# Editing a minibinder against Csm2

The target is the CRISPR system Cms protein Csm2 from Bacteroidota.

Target sequence: MPTKIHPSILTNGITDVEPFREWGQHLATARDEKGRDAKLTTAQIRKFFGEVKKIQADFENKKGEIILLTPKLAYAVGRDKGKIGLKSLYDLLTPLIAEINKDKARFRVFVQVFEAIVAYHKEFVKE

Starting binder sequence: MELSKEELQKERDRFNELIENNADKFTSSQMNEFFDKELEMIEDFITGSEKLEKSQKEFLEAIDKLEEIINQ

Predicted structure:
């Protein structure tokens, strides 16, 4: 498992991208205990990142929806039968989501973290 | 054409501000297309992709199209 991304990043800013690369690779290459493909797909990660971007596009009216990303992710994980890739995205993002507190500056860092992970996921994913 | 990191961030800031101030003028599908172009450019920039010059051009063209819709 990659190193946890601590929520203090939302106030301290990004100083090291290597954790994001490690998470991107893990999400893109995840396997279950039997070695079967359990990766997060490009469609899955882009769909959820797109929901984040729509909040950013209307932040003052939609900042209340940020905390609701967590139950949306939980629902998606259940529908995916708990596959490791999407579950790992849930585990990665929920501590960060919980600390955004409708703060625009914290949300901006969250978006930067997530987009870096999406970029590294694309580098490693094979579809 | 090649933008510096700082110039690219300024274009990203302008792009996002235009969308934020004019969100009511775009369908969800149009917004997804614009965001996909931004993301493709970000992905290429972060990974050092040879495709960056093309994805950067396409992002700048998406901004031009966005402005056309705002001004119609």
């Amino acid at each position: 498992m990659p190193t946890k991304i601590h929520p203090s990043i939302l106030t301290n800013g990004i100083t090291d991208v290597e954790p994001f690369r490690e998470w991107g690779q893990h999400l893109a290459t995840a396997r279950d205990e039997k070695g079967r493909d359990a990766k997060l797909t490009t469609a899955q990660i882009r769909k959820f990142f797109g929901e984040v971007k729509k909040i950013q596009a209307d932040f003052e009216n939609k900042k209340g929806e940020i905390i609701l990303l967590t139950p949306k992710l939980a629902y998606a994980v259940g529908r995916d039968k708990g596959k490791i890739g999407l579950k790992s995205l849930y585990d990665l993002l929920t501590p960060l989501i919980a600390e955004i507190n409708k703060d625009k500056a914290r949300f901006r860092v969250f978006v930067q973290v997530f987009e870096a992970i999406v970029a590294y996921h694309k580098e490693f994913v094979k579809e | 054409m090649e933008l510096s990191k700082e110039e690219l961030q300024k274009e990203r800031d302008r792009f996002n501000e235009l969308i934020e101030n004019n969100a009511d003028k775009f369908t969800s599908s149009q917004m997804n297309e614009f965001f996909d172009k931004e993301l493709e450019m970000i992905e290429d920039f972060i990974t050092g992709s040879e495709k960056l010059e093309k994805s950067q051009k396409e992002f700048l063209e998406a901004i031009d199209k966005l402005e056309e819709i705002i001004n119609q």

All structures and changes in binding described here are computed predictions, not laboratory measurements.

## Contacts along the binder's helices

Q: Is predicted binding diminished in the Arg12→Phe variant?

A: Yes, greatly. In helix 1, binder Arg12 forms a salt bridge with target Glu115, while sitting near the target's like-charged Lys53. Phenylalanine cannot pair with a charge, which may explain why the variant has no reliable placement. The starting design remains the baseline, the design to beat.

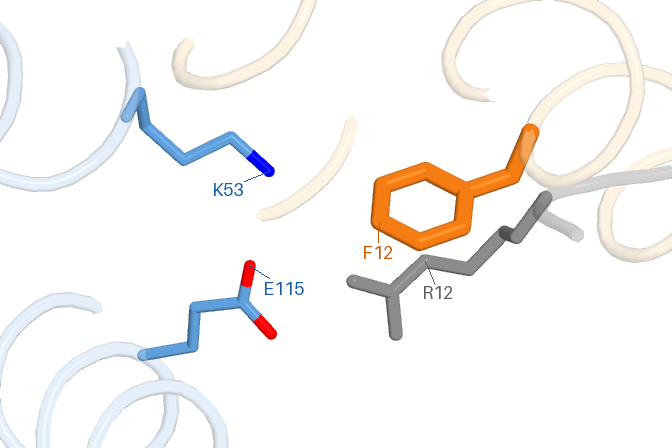
Arg12→Phe beside target Lys53 and Glu115, with the old side chain gray, the new one orange and target residues blue. Only one of the repeated predictions is pictured each time, with dashes for its possible hydrogen bonds; the text goes by what most predictions agree on, which may be fewer bonds.

Q: Does Arg12→Lys/Thr47→Ile help or hurt?

A: It helps predicted binding greatly and becomes the baseline. Lys12 keeps the bridge to target Glu115 without the close approach to Lys53. In helix 2, Ile47 retains threonine's contact with target Glu123 and adds Ala119. Less repulsion and more nonpolar packing could both contribute. Meanwhile, binder Ser28 loses its hydrogen bond to target Lys54, and binder Glu38 nears target Glu115.

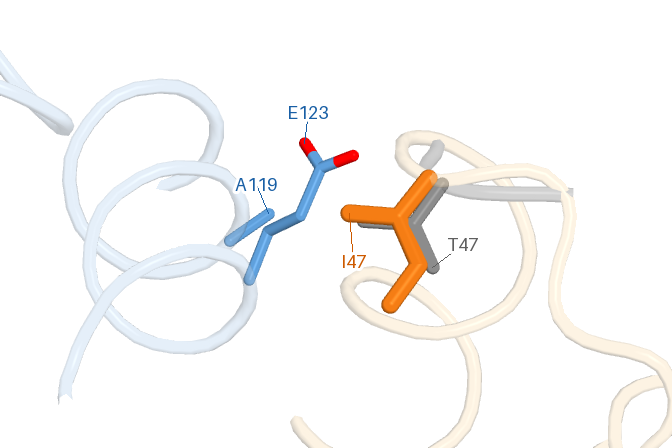
Thr47→Ile beside target Ala119 and Glu123.

Q: Should Asn16→Asp/Ile47→Ser go into affinity maturation?

A: No; it is predicted to undermine binding severely. In the baseline, Asn16 hydrogen-bonds to target Lys53, and Ile47 rests against target Ala119 and Glu123. Small, polar serine may forfeit that packing, but the variant's placement is too uncertain to tell.

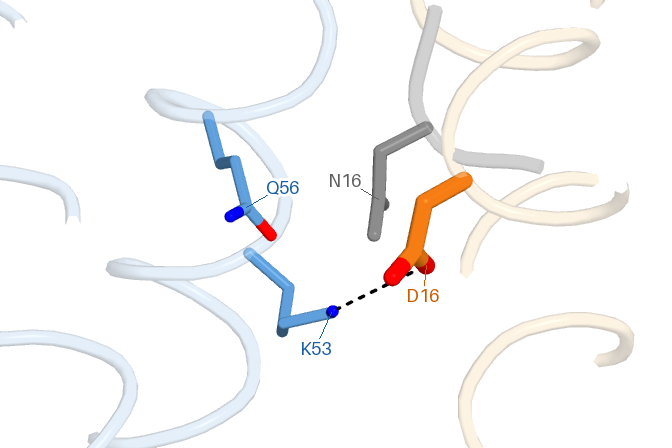
Asn16→Asp beside target Lys53 and Gln56.

Q: How does Glu20→Asn compare with the baseline?

A: It probably underperforms. Glu20 touches target Ala57 and pairs with Lys104, whereas Asn20 hydrogen-bonds to the target backbone at Gln56 and Phe59. Binder Asn16 also loses its bond to target Lys53. The shorter, neutral side chain seems a poor substitute for a salt bridge.

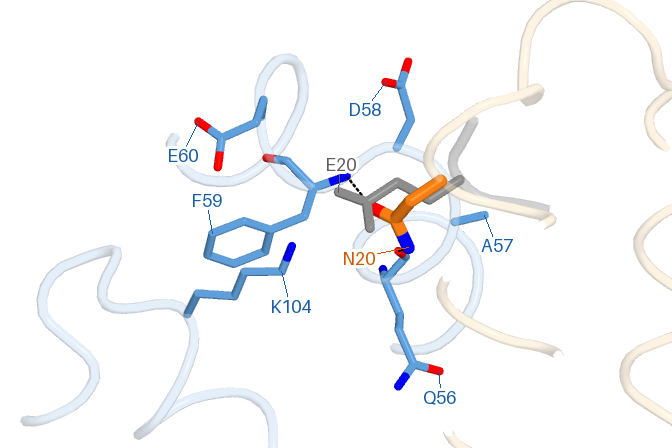
Glu20→Asn beside target Gln56, Ala57, Phe59 and Lys104.

Q: Does Leu66→Ile diminish predicted binding?

A: No, it is about the same. Neither side chain makes lasting contact with the target from this position in helix 3, and the baseline keeps leucine.

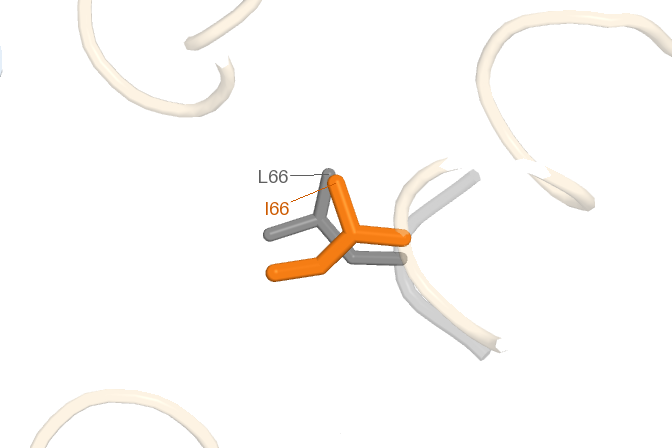
Leu66→Ile, with no target residue near enough to draw.

## Salt bridges and neighboring nonpolar contacts

Q: Does Phe35→Asp/Glu43→Ile help or hurt?

A: It hurts predicted binding badly, leaving no dependable model of the complex. Phe35 lies against target Lys53 and Ala57, while Glu43 pairs with target Arg46 and Lys122. The edits put charge at a packing site and remove it from a charged site, and either could be costly.

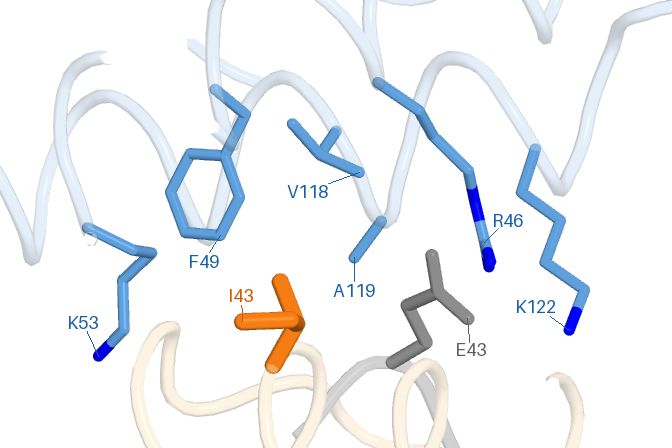
Glu43→Ile, overlaid on the earlier design's pose, beside target Arg46, Ala119 and Lys122.

Q: Should Asp13→Gln/Glu20→Ile go into affinity maturation?

A: No; binding is expected to fall sharply. Asp13 pairs with target Arg108, and Glu20 with target Lys104. Neutral replacements can form neither salt bridge, a plausible reason why this variant cannot be placed reliably.

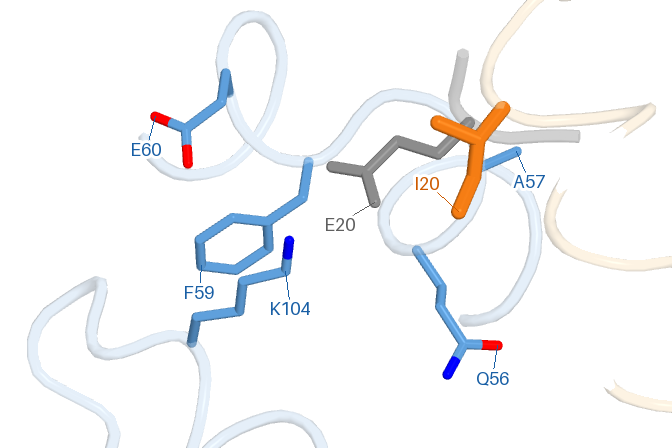
Glu20→Ile beside target Ala57 and Lys104.

Q: How does Ile46→Met/Ile47→Lys measure up to the baseline?

A: It probably falls far short. Met46 meets target Ala116, Ala119 and Tyr120, as isoleucine does. Lys47, however, leaves target Ala119 and only grazes Glu123, despite their opposite charges. Binder Glu43 also loses its bridge to target Lys122. These losses suggest a cost at position 47, though methionine may contribute.

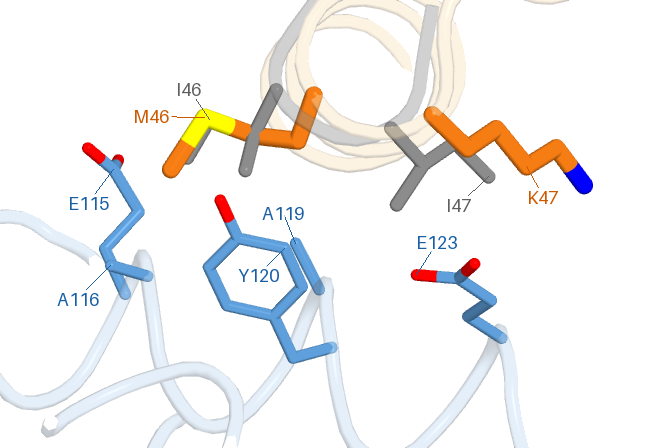
Ile46→Met/Ile47→Lys beside target Ala116, Ala119, Tyr120 and Glu123.

## Around target Lys53 and Ala57

Q: Is predicted binding diminished in the Asp13→Ser/Ala23→Leu variant?

A: Yes, it is diminished. Leu23 covers target Ala57 and Asp58, where alanine only brushes Ala57. Binder Asp44 gains a bridge to target Lys122, and binder Ile47 reaches target Tyr120. But Ser13 gives up the bridge to target Arg108, and binder Ile19 leaves target Ala57. The losses apparently outweigh the gains.

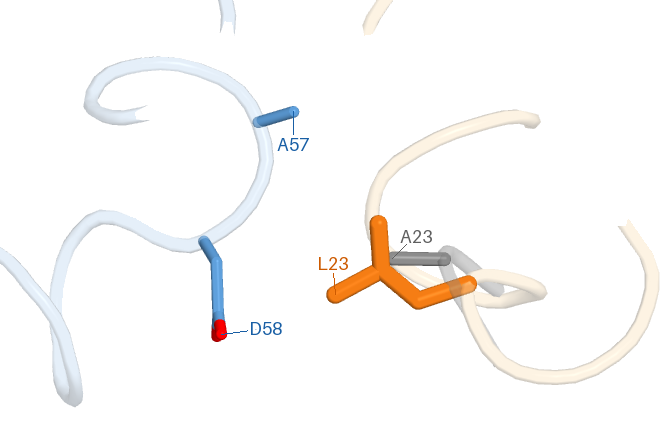
Ala23→Leu beside target Ala57 and Asp58.

Q: Does Glu38→Tyr help or hurt?

A: It hurts greatly in the prediction, which finds no trustworthy arrangement. Glu38 pairs with target Lys53 while lying near the target's Glu115. Keeping that bridge seems to matter more than relieving the repulsion.

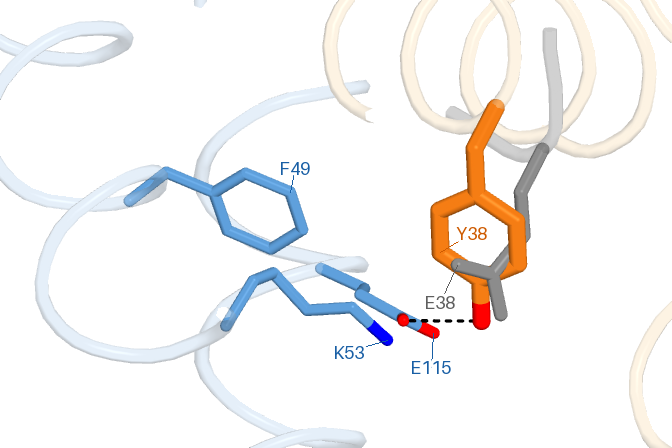
Glu38→Tyr beside target Phe49, Lys53 and Glu115.

Q: Should Phe35→Leu go into affinity maturation?

A: No; it strongly undermines modelled binding. Phe35 spans target Lys53 and Ala57, while leucine reaches only Lys53. Being hydrophobic appears insufficient here, and the ring's broad, flat surface may matter.

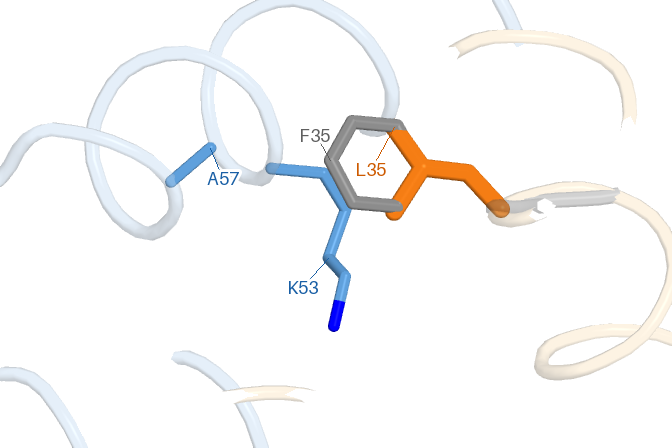
Phe35→Leu beside target Lys53 and Ala57.

Q: How does Ala23→Ile compare with the baseline?

A: It probably outperforms it, and becomes the new baseline. Alanine scarcely reaches target Ala57, whereas isoleucine sits against both Ala57 and Asp58. The larger, branched side chain seems to fill spare room without costing other contacts.

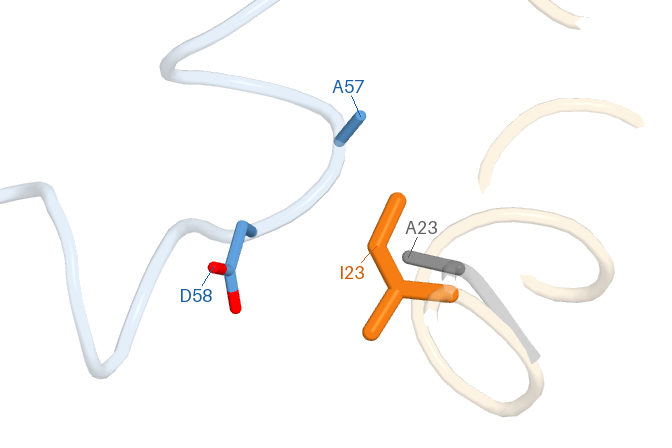
Ala23→Ile beside target Ala57 and Asp58.

## The patches at target Ala57 and Ala119

Q: Does Glu20→Lys/Ile47→Leu diminish predicted binding?

A: Yes, severely. Reversing the charge at position 20 removes the bridge to target Lys104. Binder Asn16 and Ile23 also lose their hold on target Lys53, Ala57 and Asp58. Leu47 keeps isoleucine's partners and adds target Tyr120, but this and new contacts with target Lys54 and Arg46 apparently cannot compensate.

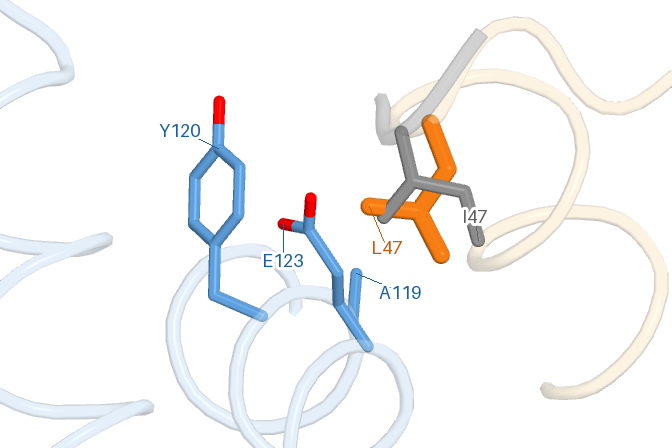
Ile47→Leu beside target Ala119, Tyr120 and Glu123.

Q: Does Ile23→Ala/Ile42→Leu help or hurt?

A: It hurts computed binding badly. Ala23 surrenders the packing against target Ala57 and Asp58, although binder Phe35 regains Ala57. Leu42 touches target Glu115 just as isoleucine does, so the contacts do not explain any added cost from that edit.

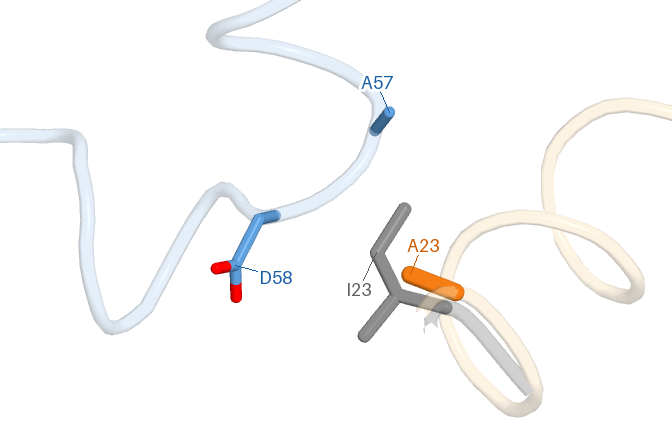
Ile23→Ala beside target Ala57 and Asp58.

Q: Should Glu20→Val/Ile46→Ser go into affinity maturation?

A: No; predicted binding is much weaker. Val20 keeps target Ala57 but loses Lys104. Ser46 touches target Ala119 and hydrogen-bonds to its backbone, but leaves Ala116 and Tyr120. Elsewhere, contacts form with target Lys54 and some break at Arg108, Ala57 and Val118. Lost charge and lost bulk may both matter.

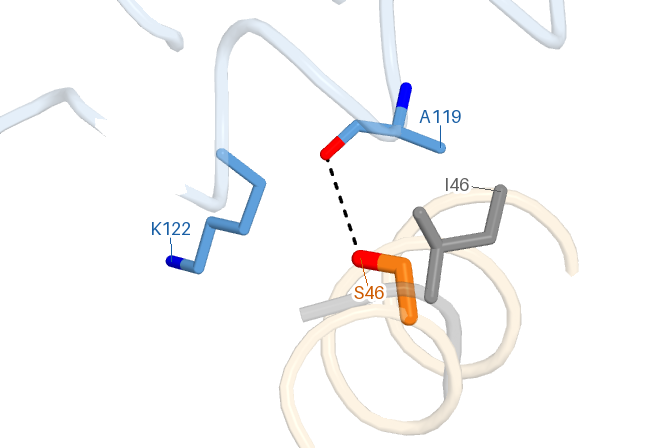
Ile46→Ser beside target Ala119 and Lys122, with the old binder overlaid on the new pose.

## The target's charged side chains

Q: How does Gln9→Arg/Glu43→Phe fare against the baseline?

A: It probably does far worse, and its position on the target is uncertain. Gln9 lightly touches target Arg108 and Gln112, so arginine there could meet repulsion. Phenylalanine cannot replace Glu43's bridges to target Arg46 and Lys122.

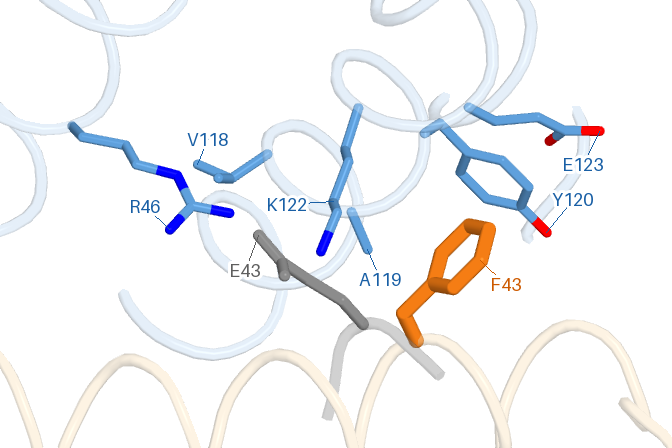
Glu43→Phe beside target Arg46, Ala119 and Lys122.

Q: With Ile23 now in the binder, does Glu38→Tyr diminish predicted binding?

A: Yes, again greatly. This time tyrosine settles against target Lys53 and Glu115 and hydrogen-bonds to Glu115, but the bridge to Lys53 is gone. Binder Ile46 also leaves target Ala116. New contacts with target Lys54 and Lys122 seem unable to offset these losses.

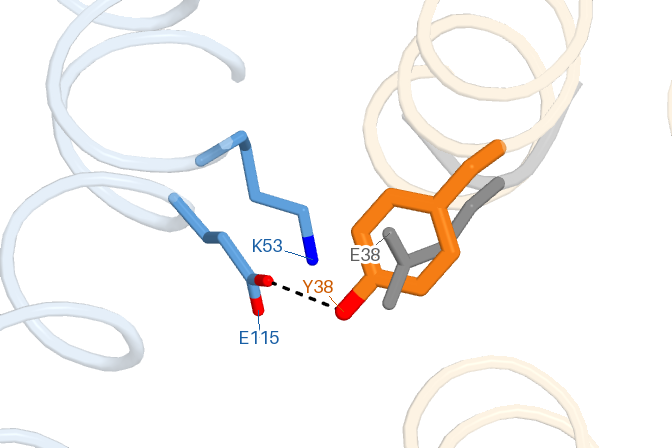
Glu38→Tyr beside target Lys53 and Glu115.

Q: Does Glu20→Ser/Ile23→Ala help or hurt?

A: It hurts modelled binding severely. Ser20 trades the bridge to target Lys104 for backbone hydrogen bonds at Gln56 and Ala57, while Ala23 hardly reaches target Ala57 and loses Asp58. Two small side chains probably leave this patch poorly covered.

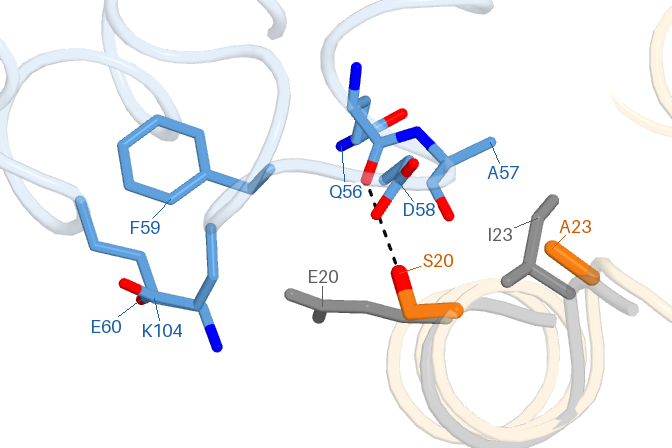
Glu20→Ser/Ile23→Ala beside target Gln56, Ala57, Asp58 and Lys104.

Q: Should Asn16→Glu go into affinity maturation?

A: It is optional; predicted binding is about unchanged. Glu16 replaces the hydrogen bond to target Lys53 with a salt bridge and adds a hydrogen bond and packing at Gln56. It also approaches target Glu115, whose like charge may cancel the gain. The baseline keeps Asn16.

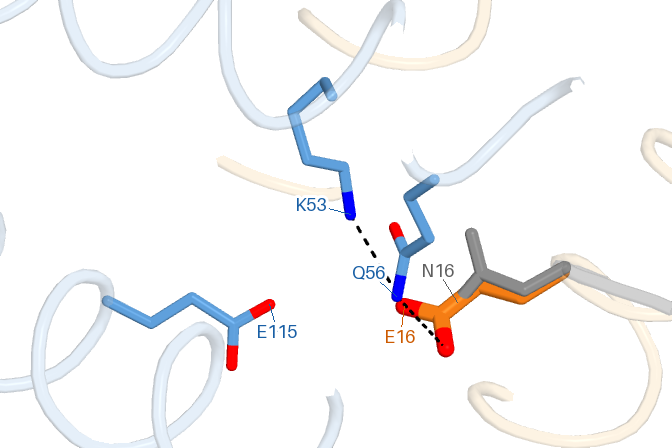
Asn16→Glu beside target Lys53, Gln56 and Glu115.

## The whole interface

The best design carries Arg12→Lys/Ala23→Ile/Thr47→Ile. Its interface is confidently modelled, and it is predicted to bind far better than the starting design.

Final sequence: MELSKEELQKEKDRFNELIENNIDKFTSSQMNEFFDKELEMIEDFIIGSEKLEKSQKEFLEAIDKLEEIINQ

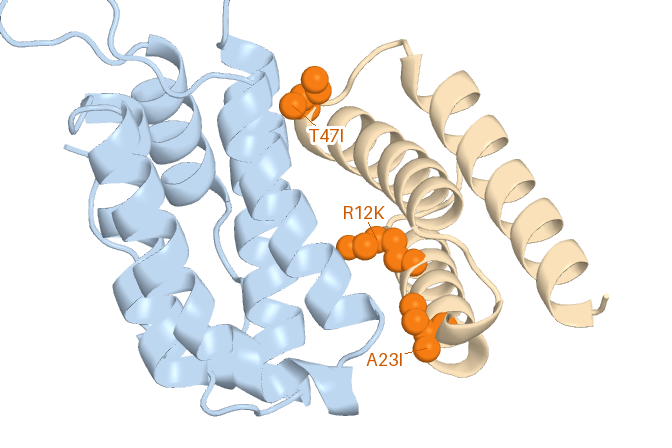
The final complex, with the target pale blue, the binder pale orange and side chains that differ from the start as orange spheres.

The predictions favor acidic binder residues facing the target's positive charges: Asp13 with Arg108, Glu20 with Lys104, Glu38 with Lys53, and Glu43 with Arg46 and Lys122. Single edits support Glu20 and Glu38, while the evidence for Asp13 and Glu43 comes from paired edits. Binder position 12 favors a positive charge facing target Glu115, and position 16 accepts asparagine or glutamate.

They also favor substantial nonpolar side chains. Binder Ile19 and Ile23 cover target Ala57, binder Phe35 lies along target Lys53, and binder Ile46 and Ile47 surround target Ala119. Between these patches, binder Leu39 and Ile42 meet target Phe49, Val118 and Glu115.

The predictions argue against neutralizing or reversing the paired charges, shrinking the packing residues, or making them polar. Extra contacts do not rescue any variant here that gives up one of those salt bridges.